The target is pseudoazurin, a small copper-containing electron carrier, here from Alphaproteobacteria. Its site is made mostly of loops, with some helix, and mixes positively charged side chains with polar and nonpolar ones. The binder is an antibody Fv, and numbering is sequential along each chain shown, so it does not follow a standard antibody scheme. All structures and outcomes here come from computation, and none is measured by experiment.

Target sequence: MSHPITRRTALVTVAASALLAALPRQTLAATTHEIQMLNQHPDDRKLKMVFYPRIVVAEPGDTISFVATDKGHNSQSVDGMAPEGAEGWKGKINAAVEVTLDKPGFYGFQCAPHAAMGMVGLVIVKGEGMMDNLDAAKAVKQRGKAEGAWNDIWAEFEGMDLGA

Starting design: VH: QVQLQESGPGLVKPSQTLSLTCSFSGFSLEDDAKSLGWIRQPSGKGLEWLAHIDWDDDKYYNPSLKSRLTISKDTSKNQVSLKITSVTAADTAVYFCARGIYNSGPDDDWGQGTLVTVSS VL: DIQMTQSTSSLSASVGDRVTITCRASQDIDDHVSWYQQKPGKAVKLLIYYTDVLESGVPSRFSGSGSGTDYTLTISSLQQEDFATYFCLQDYSSPLTFGQGTKLEIK

Modelled complex:
């Protein structure tokens, strides 16, 4: 969504110098991205213990809303898969989680009881410096079926044409 | 309503093959991503995991039983079976069928167990 | 293989008592512990999964705690129907292994 600043908006803020400094950078509302925690993928019954969708592309300031649709799951950060200085999260089993992500980069998440079964996912927050943590994120050691799931996630990301 | 029922021979002679069947209802292995398998308990002793089969048809066996085990499923009959070859008196136990214990999750269910005695 | 040790094989208690049963893993199992109740002639019943999550339909007097290698099942006020044998299970790594069991008896 484009939100050009008009000359009238600029003239109003210029007329009040302190107000110009306080003018919001964007006029668009931040987006909330829903991720369901499921026992079975809704479009492929052979995929069990999944986040849906498992990859989300977001803008800085967007919210990720993890929904406890099926019981027995949580959402938590994967250690080592976050931009430097970003706060992690660790939801309780059966609890919804909302997180607002401001720093560009790669944010890995997992269901702690089911990570070794491949229940993992990725948020990509676009923006300047987003590639800075990619190599570190890809280097994190994984257990069981998580290794293959992350290989698939990284391959899907590499097929995206996102510009940095 | 989930139900699990073990069926076995009761008495087996040493060196024979022990065959067990778990008949189940109220779920399918592909729904809810459940695994189903076998645990045994010798008299007065603890529980021992034997094998399980998951929704992807991957099979897992207790290595201490040295490949004497074969687990299989028949989805058309809602059954999971276990064979134990070359039985000895040490295989005398109550055998339980269980679903879900293999994933640190809810909705774990066990059958009531079936006694198998290995005796000549 | 990961060994699960329940150091107490038998425990005597009275109705109304607070009871604690412990389980120690031979290595860090990252909270992958479940607790089970076994009574003669009855199906084994799940009480707690993933260290501290109460299974649906299990009374709230049951709770779990722990981390790393040390895990605990607690019954806050023992009831007549709680006299049974209790097992822990780890599913962090194959083979799945149970503790030896703790039999809870009426004093």

In the starting model, heavy D31 forms a salt bridge with target R45, heavy D56 and D58 with target K145, and heavy D107 with target K71. The light chain meets the target around I93, N94, P113 and R143. Each trial is compared with the incumbent, the best design up to that point.

Trial 1 combines heavy A33S and heavy W55M, and the pair is predicted to outperform the starting design by a wide margin. In CDR-H1, the alanine rests against target K48, whereas the serine lies against target N39. In CDR-H2, the tryptophan packs on target K48 and M117, and the methionine on target K46 and K48. A slim, flexible chain may fit along the lysine stems more easily than a rigid ring, and serine may suit a polar neighbour, but the credit cannot be divided. Both swaps are carried forward.

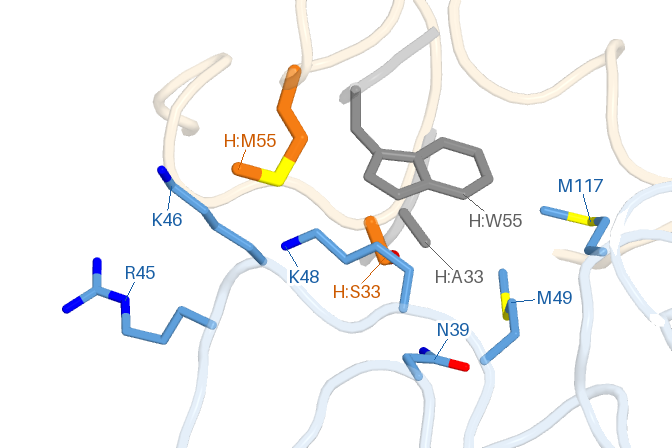
Heavy W55M and A33S are shown near target N39, K46, K48 and M117, with old side chains in gray, new ones in orange and target residues in blue. Each close-up shows one of several predicted models, with close polar atoms joined by dashes; some don't hold up in repeat predictions, and the text doesn't count them.

Trial 2, the variant with heavy S33T and light Y50L, is dropped because it is predicted to bind far worse. In the incumbent, heavy S33 touches target N39, and light Y50 in CDR-L2 covers target I93, A112 and P113. The variant has no reliable placement on the target, so its contacts cannot be read. Leucine may cover that nonpolar patch less well than a flat ring, or threonine's extra methyl may crowd its surroundings.

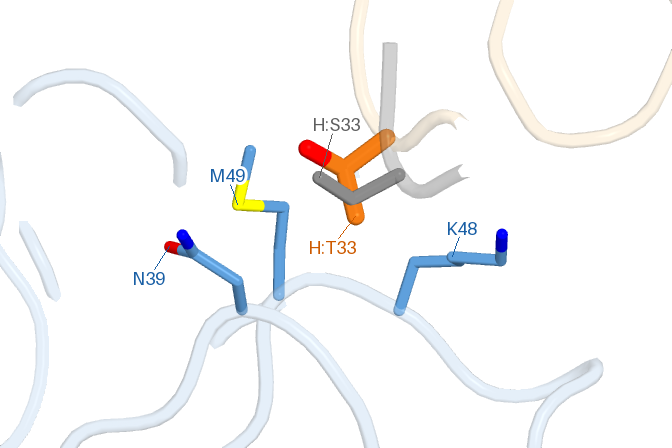
Heavy S33T is shown with target N39, K48 and M49.

In trial 3, with light P95S present, the binder's hold on the target is expected to tighten. Neither residue at this CDR-L3 position keeps a steady contact with the target. The visible change is in heavy M55, which leaves target K46 and settles against target M49 and M117. Removing the proline may relax the loop and let the chains seat differently, bringing methionine against methionine, though this link is an inference. The swap joins the incumbent.

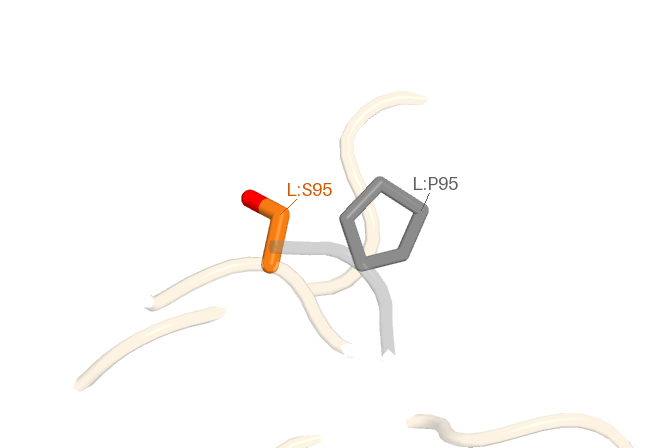
Light P95S is shown, with no target residue close enough to be drawn.

If we introduce heavy L36F, as in trial 4, the model gives much looser binding. This CDR-H1 position has no lasting target contact as either leucine or phenylalanine, yet light H32 loses its hydrogen bond to the backbone of target P113. The larger ring may disturb packing within the antibody and shift the loops. The incumbent keeps its leucine.

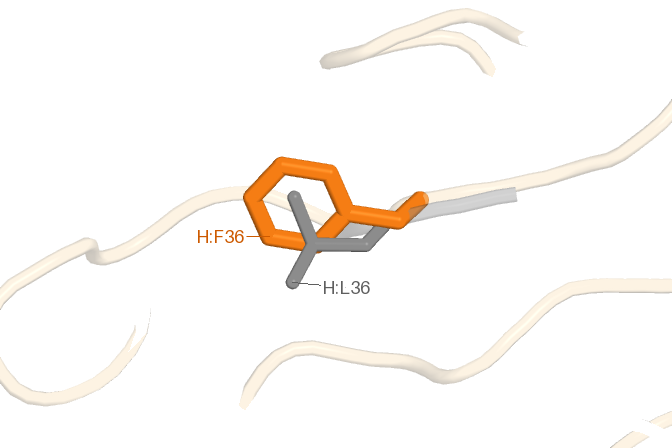
Heavy L36F is shown, with no target residue within drawing range.

Introduced into the incumbent in trial 5, heavy P106I produces a large loss in predicted binding. The proline, in CDR-H3, lies against target K71 and G72. Isoleucine keeps G72 and reaches target H114 but gives up K71, and the bond from light H32 to target P113 disappears. Proline restrains the backbone and is compact enough to approach a glycine closely, so a branched replacement probably alters how the loop sits. The swap is discarded.

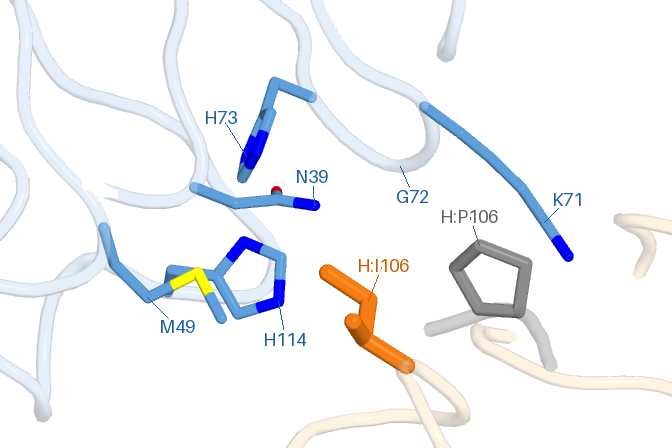
Heavy P106I is shown with target K71, G72, H73 and H114.

For heavy S33A with heavy M55W in trial 6, the computed verdict is strongly unfavorable. These swaps restore the starting residues while keeping light S95. The incumbent has heavy S33 on target N39 and heavy M55 on target K48, M49 and M117, but the variant cannot be positioned with confidence. The result supports keeping serine and methionine together, again without showing which matters more.

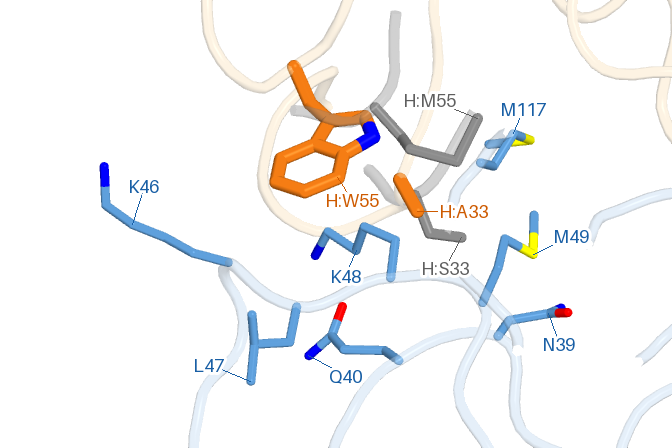
Heavy M55W and S33A are shown with target N39, K48, M49 and M117.

Trial 7 pairs heavy D56Y with light V53F, and the variant is predicted to fall far short of the incumbent. Heavy D56 in CDR-H2 forms a salt bridge with target K145, and light V53 in CDR-L2 packs on target I93. With aromatic rings at both positions, no dependable bound arrangement emerges. Tyrosine removes the charge that complements the lysine, and phenylalanine may be too large beside the isoleucine. Either could be responsible, and neither is kept.

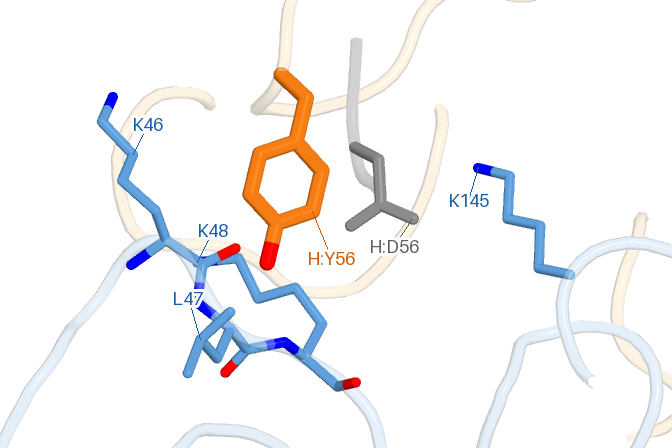
Heavy D56Y, laid onto the earlier design's pose, is shown with target K46, K48 and K145.

The heavy P106S variant of trial 8 is predicted to bind worse and is dropped. Serine stays against target K71 but loses the proline's contact with target G72. Light E55 gains a salt bridge to target K71, while light H32 again loses its bond to target P113. The loss is smaller than with isoleucine. Since both a small polar and a larger nonpolar residue do worse, the proline's shape and rigidity seem to be what this position needs.

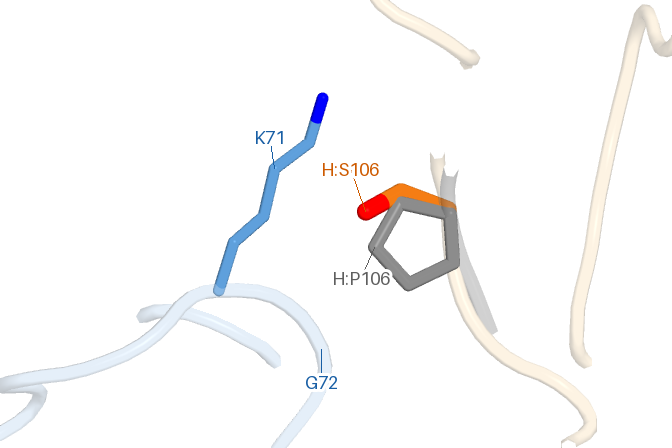
Heavy P106S is shown with target K71 and G72.

With light Y49L in trial 9, the binder's hold is expected to loosen sharply. This framework tyrosine hydrogen-bonds to target N94, whereas leucine has no hydroxyl and makes no stable contact. Hydrogen bonds from light H32 to target P113 and from light Y92 to target R143 also go, which suggests that the tyrosine helps position the light chain as a whole. It stays in the incumbent.

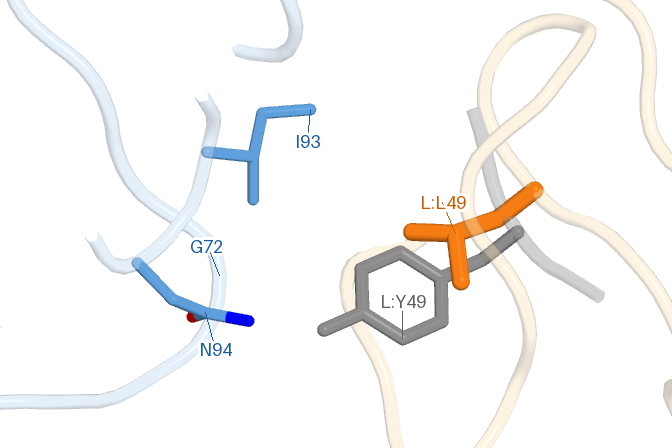
Light Y49L is shown with target G72, I93 and N94.

When trial 10 introduces heavy D56E, the prediction is much looser binding. Glutamate keeps the aspartate's salt bridge to target K145, so the contacts do not explain the loss. The extra methylene may strain the geometry or cost more flexibility on binding. Negative charge alone appears insufficient here, and the aspartate is retained.

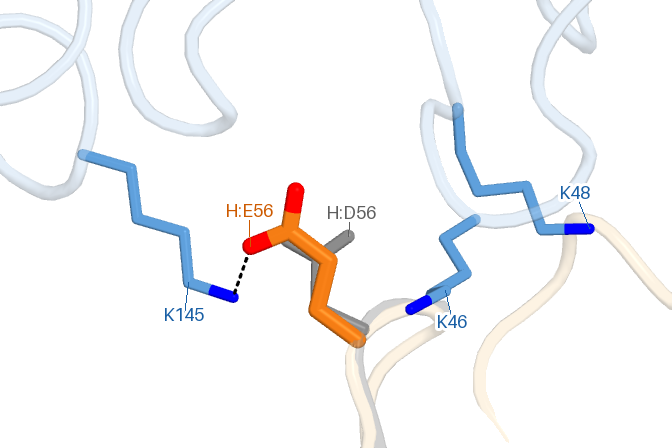
Heavy D56E is shown with target K46, K48 and K145.

Introduced together in trial 11, heavy D58Y and light S56Y produce a large loss in modelled binding. Heavy D58 in CDR-H2 has a salt bridge to target K145, and light S56 in CDR-L2 only grazes target K71. Neither tyrosine finds a steady contact, and hydrogen bonds from light H32 to target P113 and light Y92 to target R143 are lost. The missing charge is a plausible cause, but the swaps are not tested apart. Both are discarded.

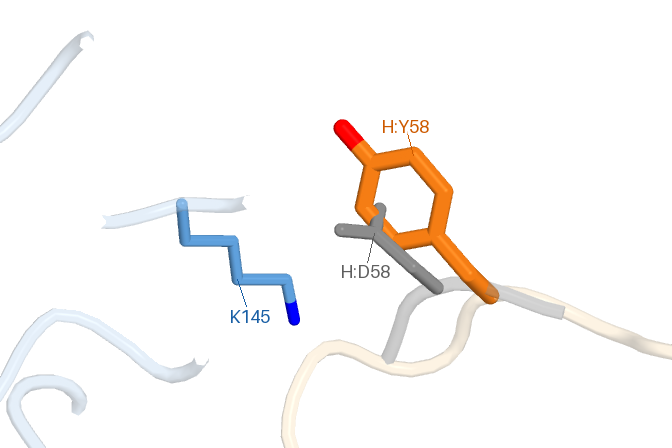
Heavy D58Y is shown with target K145.

For heavy Y60F with light Y92I in trial 12, the computed verdict is strongly unfavorable. Heavy Y60 in CDR-H2 brushes target K145, and phenylalanine loses even that. Light Y92 in CDR-L3 packs on target R143 and hydrogen-bonds to it through both backbone and side chain, while isoleucine scarcely reaches it. Heavy D54 loses its salt bridge to target K145, and heavy M55 moves from target M49 and M117 to R45. A new salt bridge from light D30 to target R143 apparently does not compensate. Blame cannot be assigned to one swap, and both tyrosines stay.

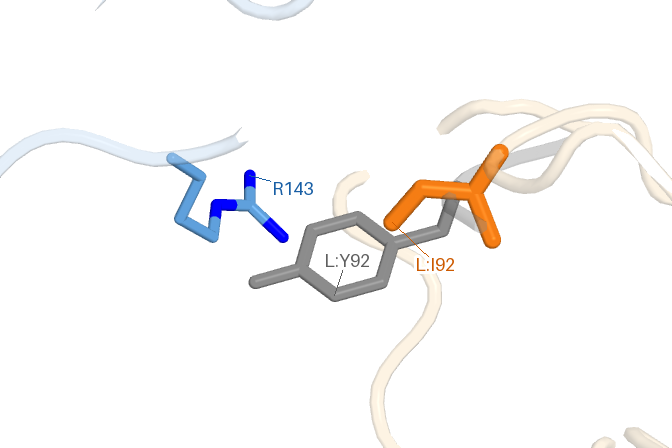
Light Y92I is shown with target R143.

In trial 13, light V53P is predicted to outperform the incumbent. Proline packs on target I93 just as valine does, and light Y92 loses its side-chain hydrogen bond to target R143, so the contacts offer no clear reason for the gain. Proline may stiffen CDR-L2 in a suitable shape while keeping a compact nonpolar surface against the isoleucine. The swap is carried forward.

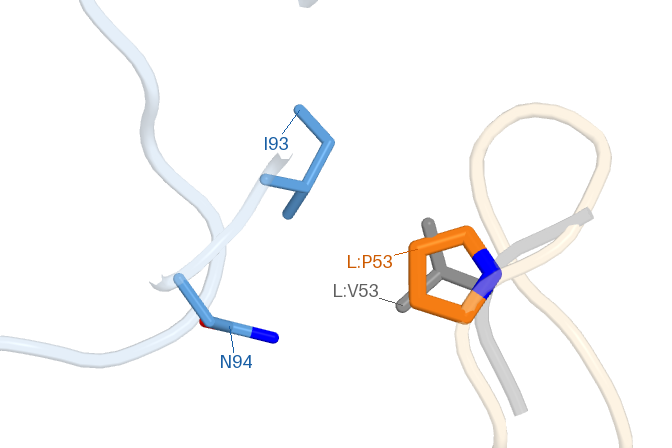
Light V53P is shown with target I93 and N94.

The heavy D32L variant of trial 14 shows about the same predicted binding as the incumbent. The aspartate in CDR-H1 makes a backbone hydrogen bond with target K48, while leucine makes only glancing contact, and heavy M55 slips off target M117. These contacts appear dispensable in this setting, or their loss is offset in a way the contacts do not reveal. The incumbent is unchanged.

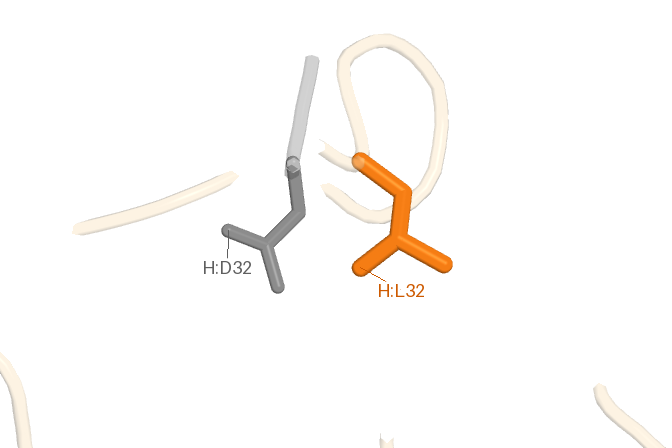
Heavy D32L is shown, with no target residue near enough to be drawn.

With heavy D107Y in trial 15, the binder's hold is expected to loosen greatly. The aspartate in CDR-H3 forms a salt bridge with target K71, and the tyrosine variant yields no trustworthy model of the complex. Because this swap stands alone, the loss belongs to this position, probably through the missing charge, the added bulk or both. The aspartate stays.

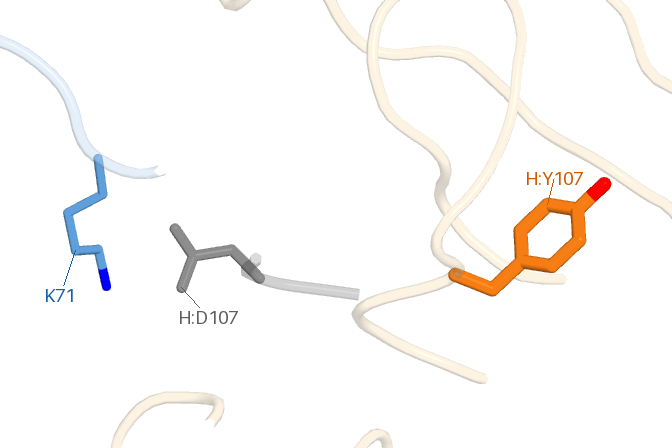
Heavy D107Y, laid onto the earlier design's pose, is shown with target K71.

The best design overall is the incumbent from trial 13, carrying heavy A33S, heavy W55M, light P95S and light V53P. It is predicted to bind far better than the start, and its interface is modelled with confidence.

Final design: VH: QVQLQESGPGLVKPSQTLSLTCSFSGFSLEDDSKSLGWIRQPSGKGLEWLAHIDMDDDKYYNPSLKSRLTISKDTSKNQVSLKITSVTAADTAVYFCARGIYNSGPDDDWGQGTLVTVSS VL: DIQMTQSTSSLSASVGDRVTITCRASQDIDDHVSWYQQKPGKAVKLLIYYTDPLESGVPSRFSGSGSGTDYTLTISSLQQEDFATYFCLQDYSSSLTFGQGTKLEIK

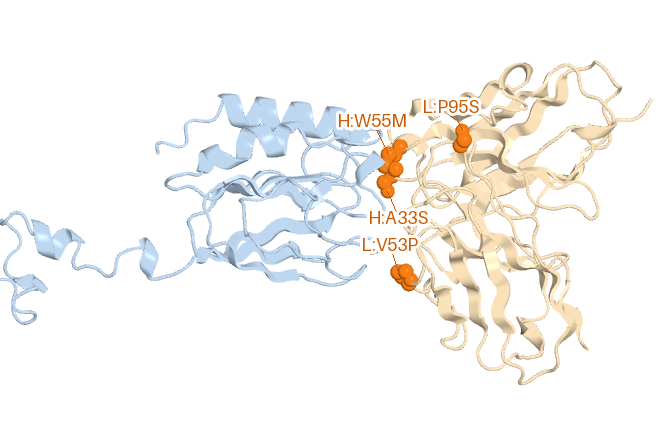
The whole final complex is shown with the target in pale blue, the binder in pale orange and the side chains that differ from the start as orange spheres.

The predictions favor a binder that meets this target's positive charges with short acidic side chains: heavy D54, D56 and D58 around target K145, and heavy D107 at target K71. Heavy D31 at target R45 fits the same pattern, though it is untested. They favor a flexible methionine at heavy 55 against target K48, M49 and M117, together with serine at heavy 33, and proline at heavy 106 against target K71 and G72.

On the light chain, the predictions favor tyrosine at 49 for target N94, proline at 53 against target I93, and serine at 95, away from the interface. Light Y50 on target I93, A112 and P113, and light Y92 on target R143, look worth keeping, although each is changed only alongside another swap. The bond from light H32 to the backbone of target P113 is lost in several variants with weaker predicted binding, so it may be a useful sign of good seating. The changes to avoid are aromatic rings in place of the aspartates facing target K145 and K71, a longer acid at heavy 56, added bulk at heavy 36, and replacement of heavy P106 or light Y49.